# Designing a minibinder against rubrerythrin

The target is rubrerythrin from Candidatus Kryptonia.

Target sequence: MSCEEKEIKNIMIEILRVAIEREKDSFDYYYSASLKACDPSIQKFLLELAEMEKEHRRLLEEKLQQLEAEISVLDGIRSSFEHYE

Starting binder sequence: NFSDELQKLKKKFEKQLDRLYKFQEKIKREAEEEKEDEDGDDDDDDDDDDDDDDDDDDDDEEDEEAVIGQLLIAKAIDHQLDNLELLDILLELL

Backbone model:
Amino acid sequence: MSCEEKEIKNIMIEILRVAIEREKDSFDYYYSASLKACDPSIQKFLLELAEMEKEHRRLLEEKLQQLEAEISVLDGIRSSFEHYE
Amino acid sequence: NFSDELQKLKKKFEKQLDRLYKFQEKIKREAEEEKEDEDGDDDDDDDDDDDDDDDDDDDDEEDEEAVIGQLLIAKAIDHQLDNLELLDILLELL
Repeated sequence: MSCEEKEIKNIMIEILRVAIEREKDSFDYYYSASLKACDPSIQKFLLELAEMEKEHRRLLEEKLQQLEAEISVLDGIRSSFEHYE
Repeated sequence: NFSDELQKLKKKFEKQLDRLYKFQEKIKREAEEEKEDEDGDDDDDDDDDDDDDDDDDDDDEEDEEAVIGQLLIAKAIDHQLDNLELLDILLELL
């Protein structure tokens, strides 16, 4: 529970947020591209990619929520040990 | 374990990327074979009259659809490469 460990978790949180936004952009692209494609095999492949992005986003969001909760618990413990005498 | 989950995800992205490259190659090859099957153009027939309602819209549409399909797959490849880059960064932090 060092300051460096908390800083690494904060860096991971920022990168996870970027990755989640990329997954959302990729889903939007794959789905809209499937509507533009005339070839049915291209349409099917893009829709498979869109479904894959939804599952990947869910994994990343679960980890993000976990890290955010860990940081909040650490901050709450630190505040409880502040002296309010 | 999140590191194991990220490595599994990376493998899935790599498989999909390989499928995208193969699919891109297939589309490019099919477009080139259509040109080669015409095998040099037959002589242009000049028996054409001069003001039919032209029906040349299908030629333009076919070329546009082939180009659009290739562009859609190329951009999908770019999306997969970007996602792999972020996964690699996450794995380096773990």

All structures and binding outcomes here are computed predictions, not experimental measurements.

## Design 1

What does L72D do in the binder's second helix?

Predicted binding is far weaker than for the parent, the best design so far. Leucine packs against target A33, K36 and A37, with a backbone hydrogen bond to Y29. Aspartate only grazes Y29 and A33, and is probably too short and polar for this patch.

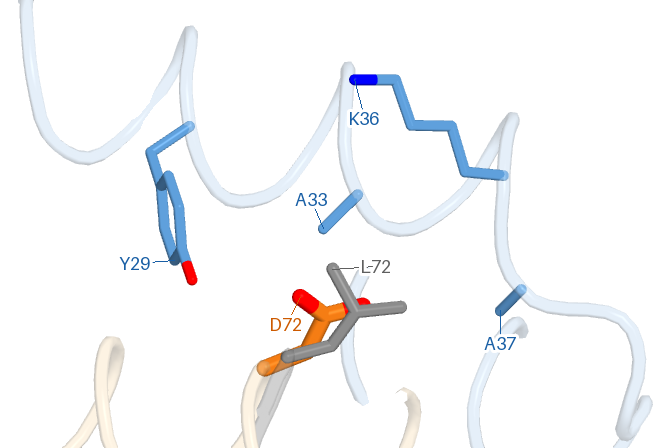
L72D beside target Y29, A33, K36 and A37, with the old side chain gray, the new one orange and target residues blue. Here and below, any dashes link polar atoms that lie close in one sampled model; a bond that most other predictions lack is treated as absent in the text.

## Design 2

How do L72I and Q80E fare together in the second helix?

This is a much poorer predicted binder. The pose shifts, and isoleucine meets target Y30 and L46 instead of leucine's partners. Glutamate trades glutamine's hydrogen bond with target Y30 for one with H56, but approaches the like-charged E23 and E53. Either mutation could be responsible.

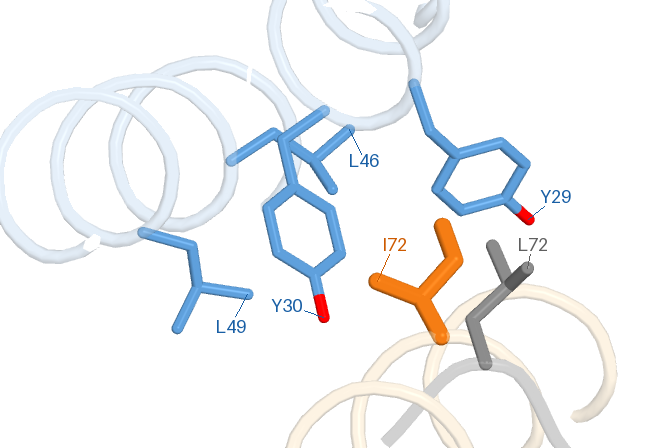
L72I near target Y29, Y30, L46 and L49, with the old binder overlaid on the new pose.

## Design 3

What follows from I89A and L90M, near the binder's C-terminus?

The pair is expected to hurt badly. Alanine gives up isoleucine's contact with target I15, while methionine keeps I15 and L16 and adds M12. The binder also repositions. Lost hydrophobic packing is a plausible cause, though neither mutation is tested alone.

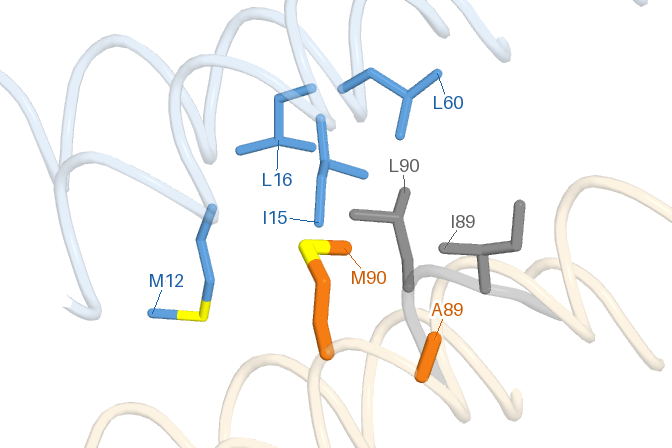
I89A and L90M near target M12, I15 and L16.

## Design 4

Does G40A, in the binder's long acidic stretch, make a difference?

Predicted binding is about the same, and the parent stays. Neither glycine nor alanine makes lasting contact with the target.

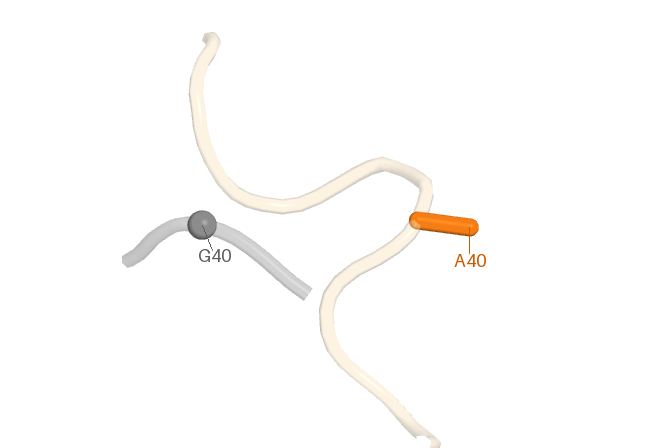
G40A, with the old binder overlaid on the new pose and no target residue close enough to draw.

## Design 5

What is the effect of N83Y in the second helix?

The design is expected to be a weaker binder. Asparagine hydrogen-bonds to target S26 and E53. Tyrosine instead bonds to E23 and lies against A19, E23 and L60, which apparently does not make up for the original polar pair.

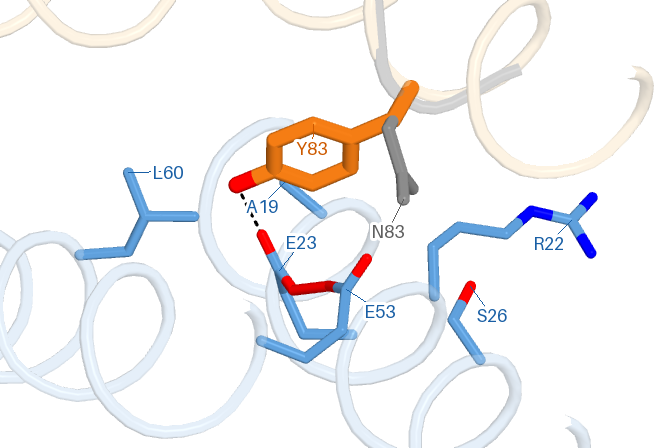
N83Y among target A19, E23, S26, E53 and L60.

## Design 6

What happens with K12A in the first helix and L72Y in the second?

Predicted binding is much weaker. Lysine only brushes target M52, so alanine forfeits little. In a shifted pose, tyrosine touches target Y29, A33 and L46 but loses K36, A37 and the backbone hydrogen bond. That suggests position 72 matters more, without isolating it.

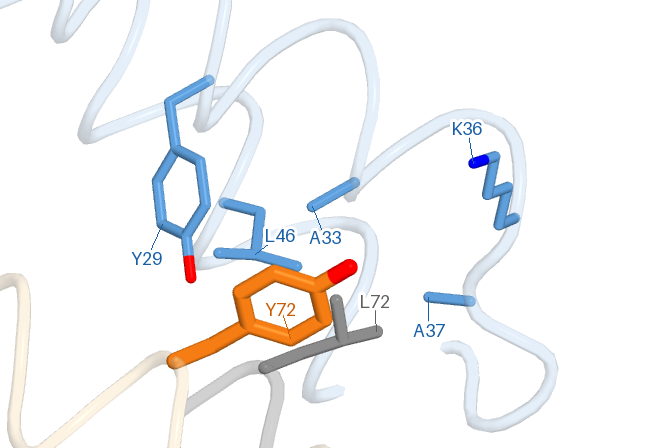
L72Y near target Y29, A33, K36, A37 and L46.

## Design 7

How does A76K, in the second helix, compare with the parent?

It is expected to be a far weaker binder. Alanine rests against target Y30. Lysine also reaches L49 and M52 and forms a salt bridge with E53, but the pose moves and binder R19 loses its bridge to target E48. The site probably lacks room for a long side chain.

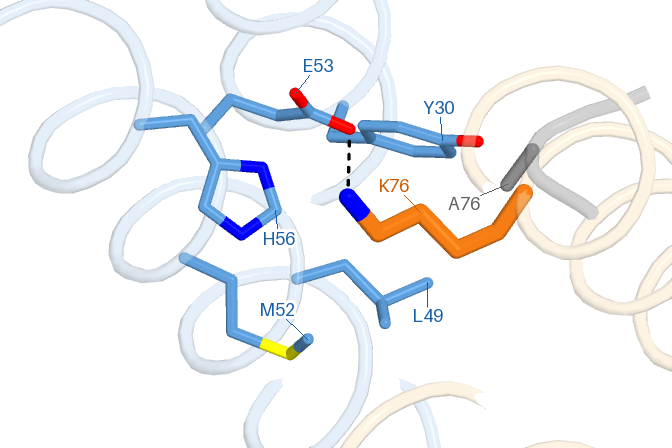
A76K near target Y30, L49, M52 and E53, with the old binder overlaid on the new pose.

## Design 8

What comes of E30K in the first helix with G69E in the second?

Predicted binding is stronger, and both mutations enter the parent. Position 30 has no persistent target contact either way. Glycine 69 scarcely reaches target I42, whereas glutamate packs against it and hydrogen-bonds to the backbone of loop residues C38 and D39. Backbone NH groups suit a carboxylate, making this the likelier contributor, although the two mutations are not separated.

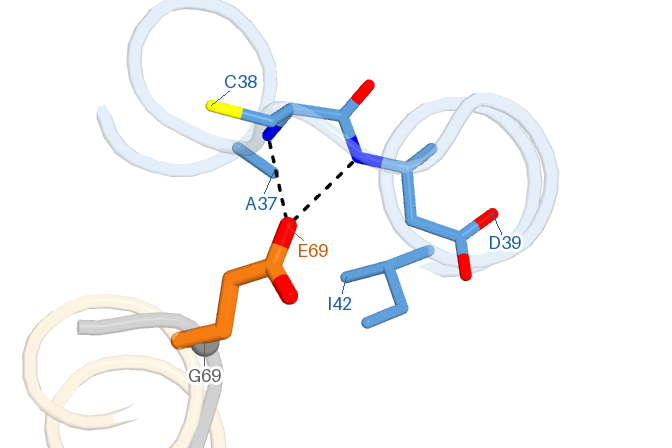
G69E beside target A37, C38, D39 and I42.

## Design 9

Do R19I and L87I, one in each helix, change the prediction?

Predicted binding is essentially unchanged, so neither is kept. Isoleucine 19 retains arginine's contact with target F45 but loses the E48 salt bridge. Isoleucine 87 settles against target H56, which leucine hardly reaches. The bridge may be dispensable, or the effects may cancel.

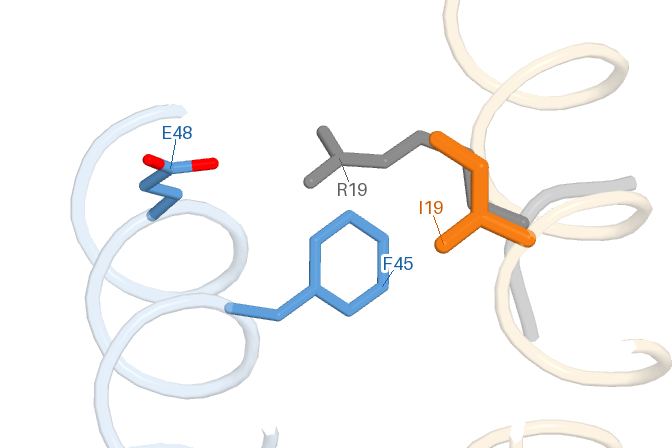
R19I beside target F45 and E48.

## Design 10

What about F2Y and R19A, both in the first helix?

The result is a poorer predicted binder. Phenylalanine contacts target L59, L60 and K63, while tyrosine keeps only K63. Alanine still touches target F45 but cannot pair with E48. Either loss may contribute.

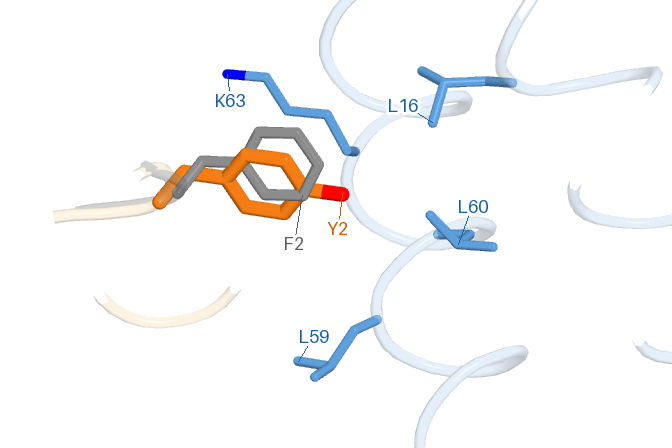
F2Y near target L16, L59, L60 and K63.

## Design 11

Where do F2M and E69D leave the binder?

Predicted binding is about level with the parent, which is retained. Methionine keeps only target K63 of phenylalanine's partners. Aspartate preserves the backbone hydrogen bonds to target C38 and D39, despite nearing D39's negative charge. Either acid seems able to engage this loop.

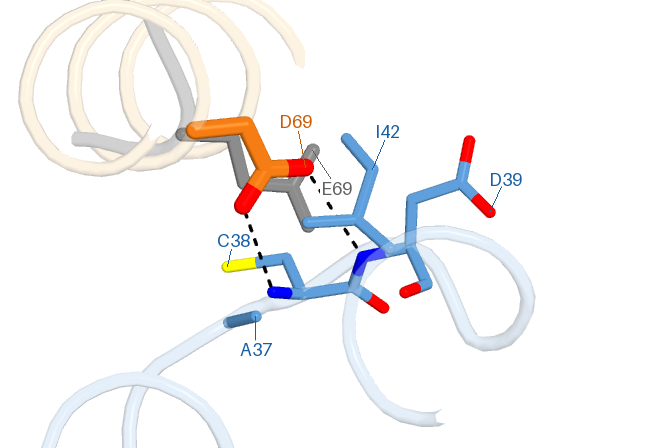
E69D beside target C38, D39 and I42.

## Design 12

How does the binder respond to Q16L in the first helix and D82E in the second?

These mutations are expected to hurt. Leucine touches target F45, L49 and M52, just as glutamine does. Glutamate exchanges aspartate's backbone hydrogen bond with target R22 for a salt bridge. The contacts offer no clear explanation.

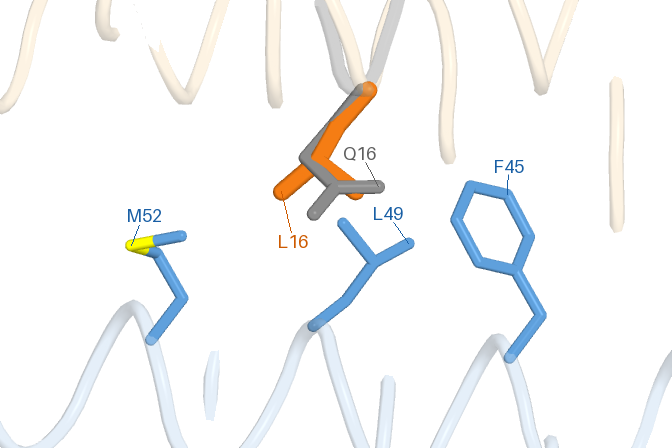
Q16L against target F45, L49 and M52.

## Design 13

What does L86K do toward the end of the second helix?

Predicted binding is weaker. Leucine nestles against target V18, A19 and R22. Lysine loses that packing and brings a positive charge close to R22, so repulsion probably compounds the loss.

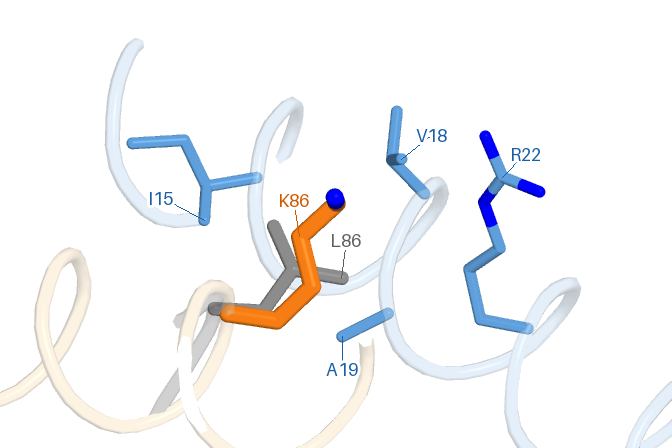
L86K near target V18, A19 and R22.

## Design 14

What is the effect of F2E, at the binder's N-terminus?

It makes a poorer predicted binder. Glutamate keeps target K63 but loses L59 and L60. Methionine loses the same contacts in design 11 with no overall cost, so glutamate's polarity may be the problem.

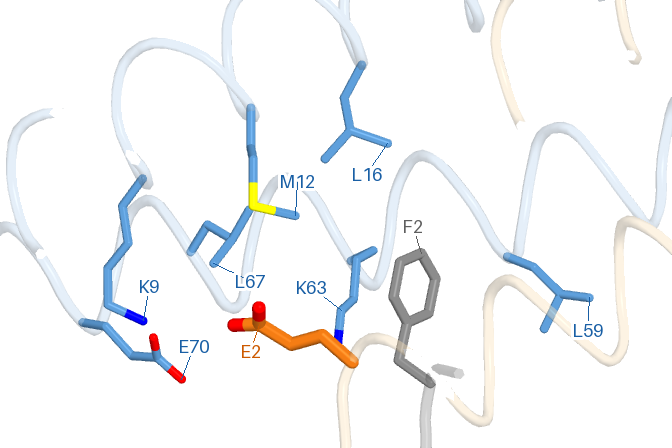
F2E near target M12, L16, L59 and K63.

## Design 15

How does N83H fare in the second helix?

This design is expected to be a stronger binder and becomes the parent. Histidine keeps asparagine's hydrogen bonds to target S26 and E53 while adding packing against R22, E23 and E53. Unlike tyrosine, its compact polar ring seems to add surface without sacrificing those bonds.

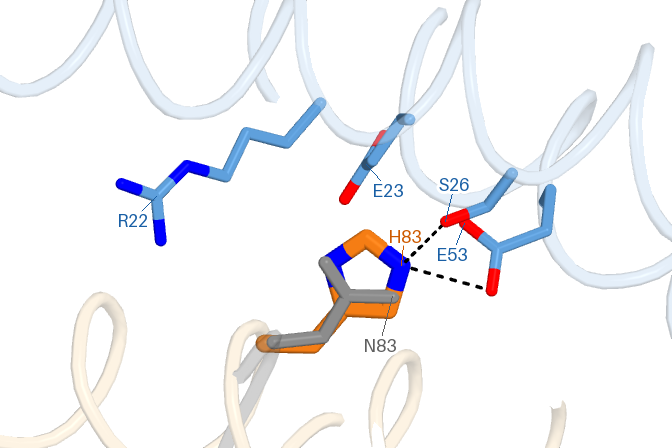
N83H among target R22, E23, S26 and E53.

## Design 16

What does L72Y do on its own?

Predicted binding is far weaker. Tyrosine keeps leucine's packing on target A33, K36 and A37 and the backbone hydrogen bond to Y29, so the contacts do not explain the drop. Taken with the other replacements here, the result suggests a close preference for leucine's shape.

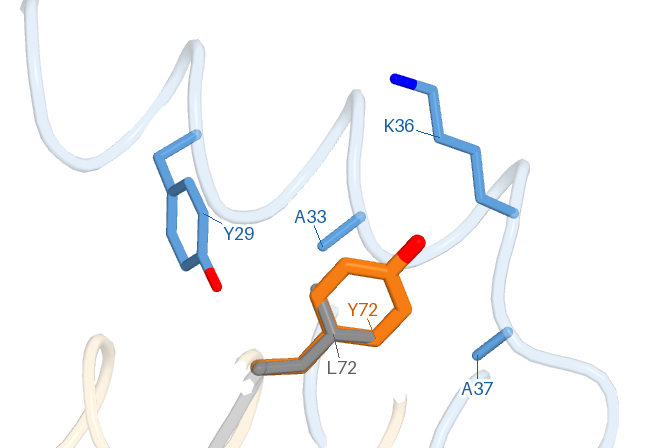
L72Y beside target Y29, A33, K36 and A37.

## Design 17

What happens when F13K, in the first helix, is combined with G40A?

The combination is expected to help, and both are kept. Phenylalanine lies against target M52 and H56. Lysine gives up M52, hydrogen-bonds to H56 and forms salt bridges with E23 and E53, complementing that acidic pair. Position 40 remains out of contact, and G40A alone is neutral in an earlier parent, so F13K probably supplies the gain.

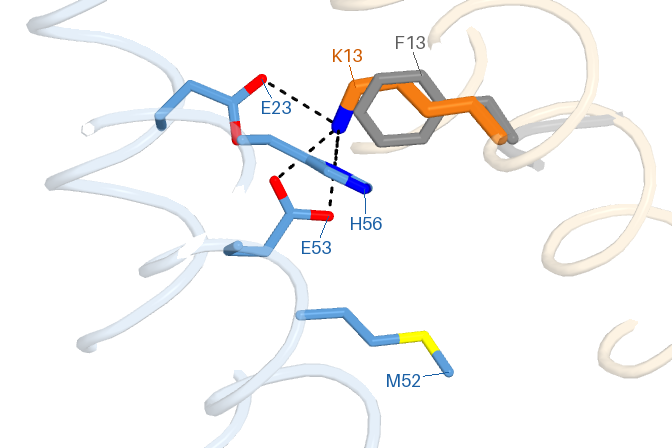
F13K among target E23, M52, E53 and H56.

## What the predictions favor

Design 17 is the best overall, carrying F13K, E30K, G40A, G69E and N83H. It is expected to be a far stronger binder than the starting design, and its modelled interface is confident.

Final binder sequence: NFSDELQKLKKKKEKQLDRLYKFQEKIKRKAEEEKEDEDADDDDDDDDDDDDDDDDDDDDEEDEEAVIEQLLIAKAIDHQLDHLELLDILLELL

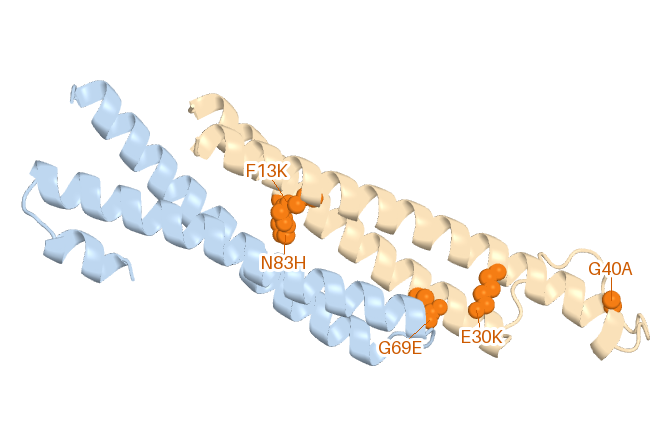
The final complex, with the target pale blue, the binder pale orange and side chains that differ from the start as orange spheres.

The predictions favor hydrophobic packing along the binder's second helix: leucine at 72 against target A33, K36 and A37, a small residue at 76 against Y30, and leucine at 86 against V18 and A19. Binder I89 and L90 are best left covering target I15 and L16. In the first helix, a nonpolar residue seems preferable at position 2. Binder L20, F23 and I27 cover target I42, F45 and L49, though these positions are never varied.

Polar side chains are favored where they have matching partners: lysine at binder 13 for target E23 and E53, histidine at 83 for S26 and E53, and probably an acid at 69 for the C38–D39 backbone.

The predictions argue against aspartate or tyrosine at binder 72, lysine at 76 or 86, tyrosine at 83 and glutamate at 2. A new salt bridge alone does not ensure stronger predicted binding, particularly when the binder shifts to accommodate it.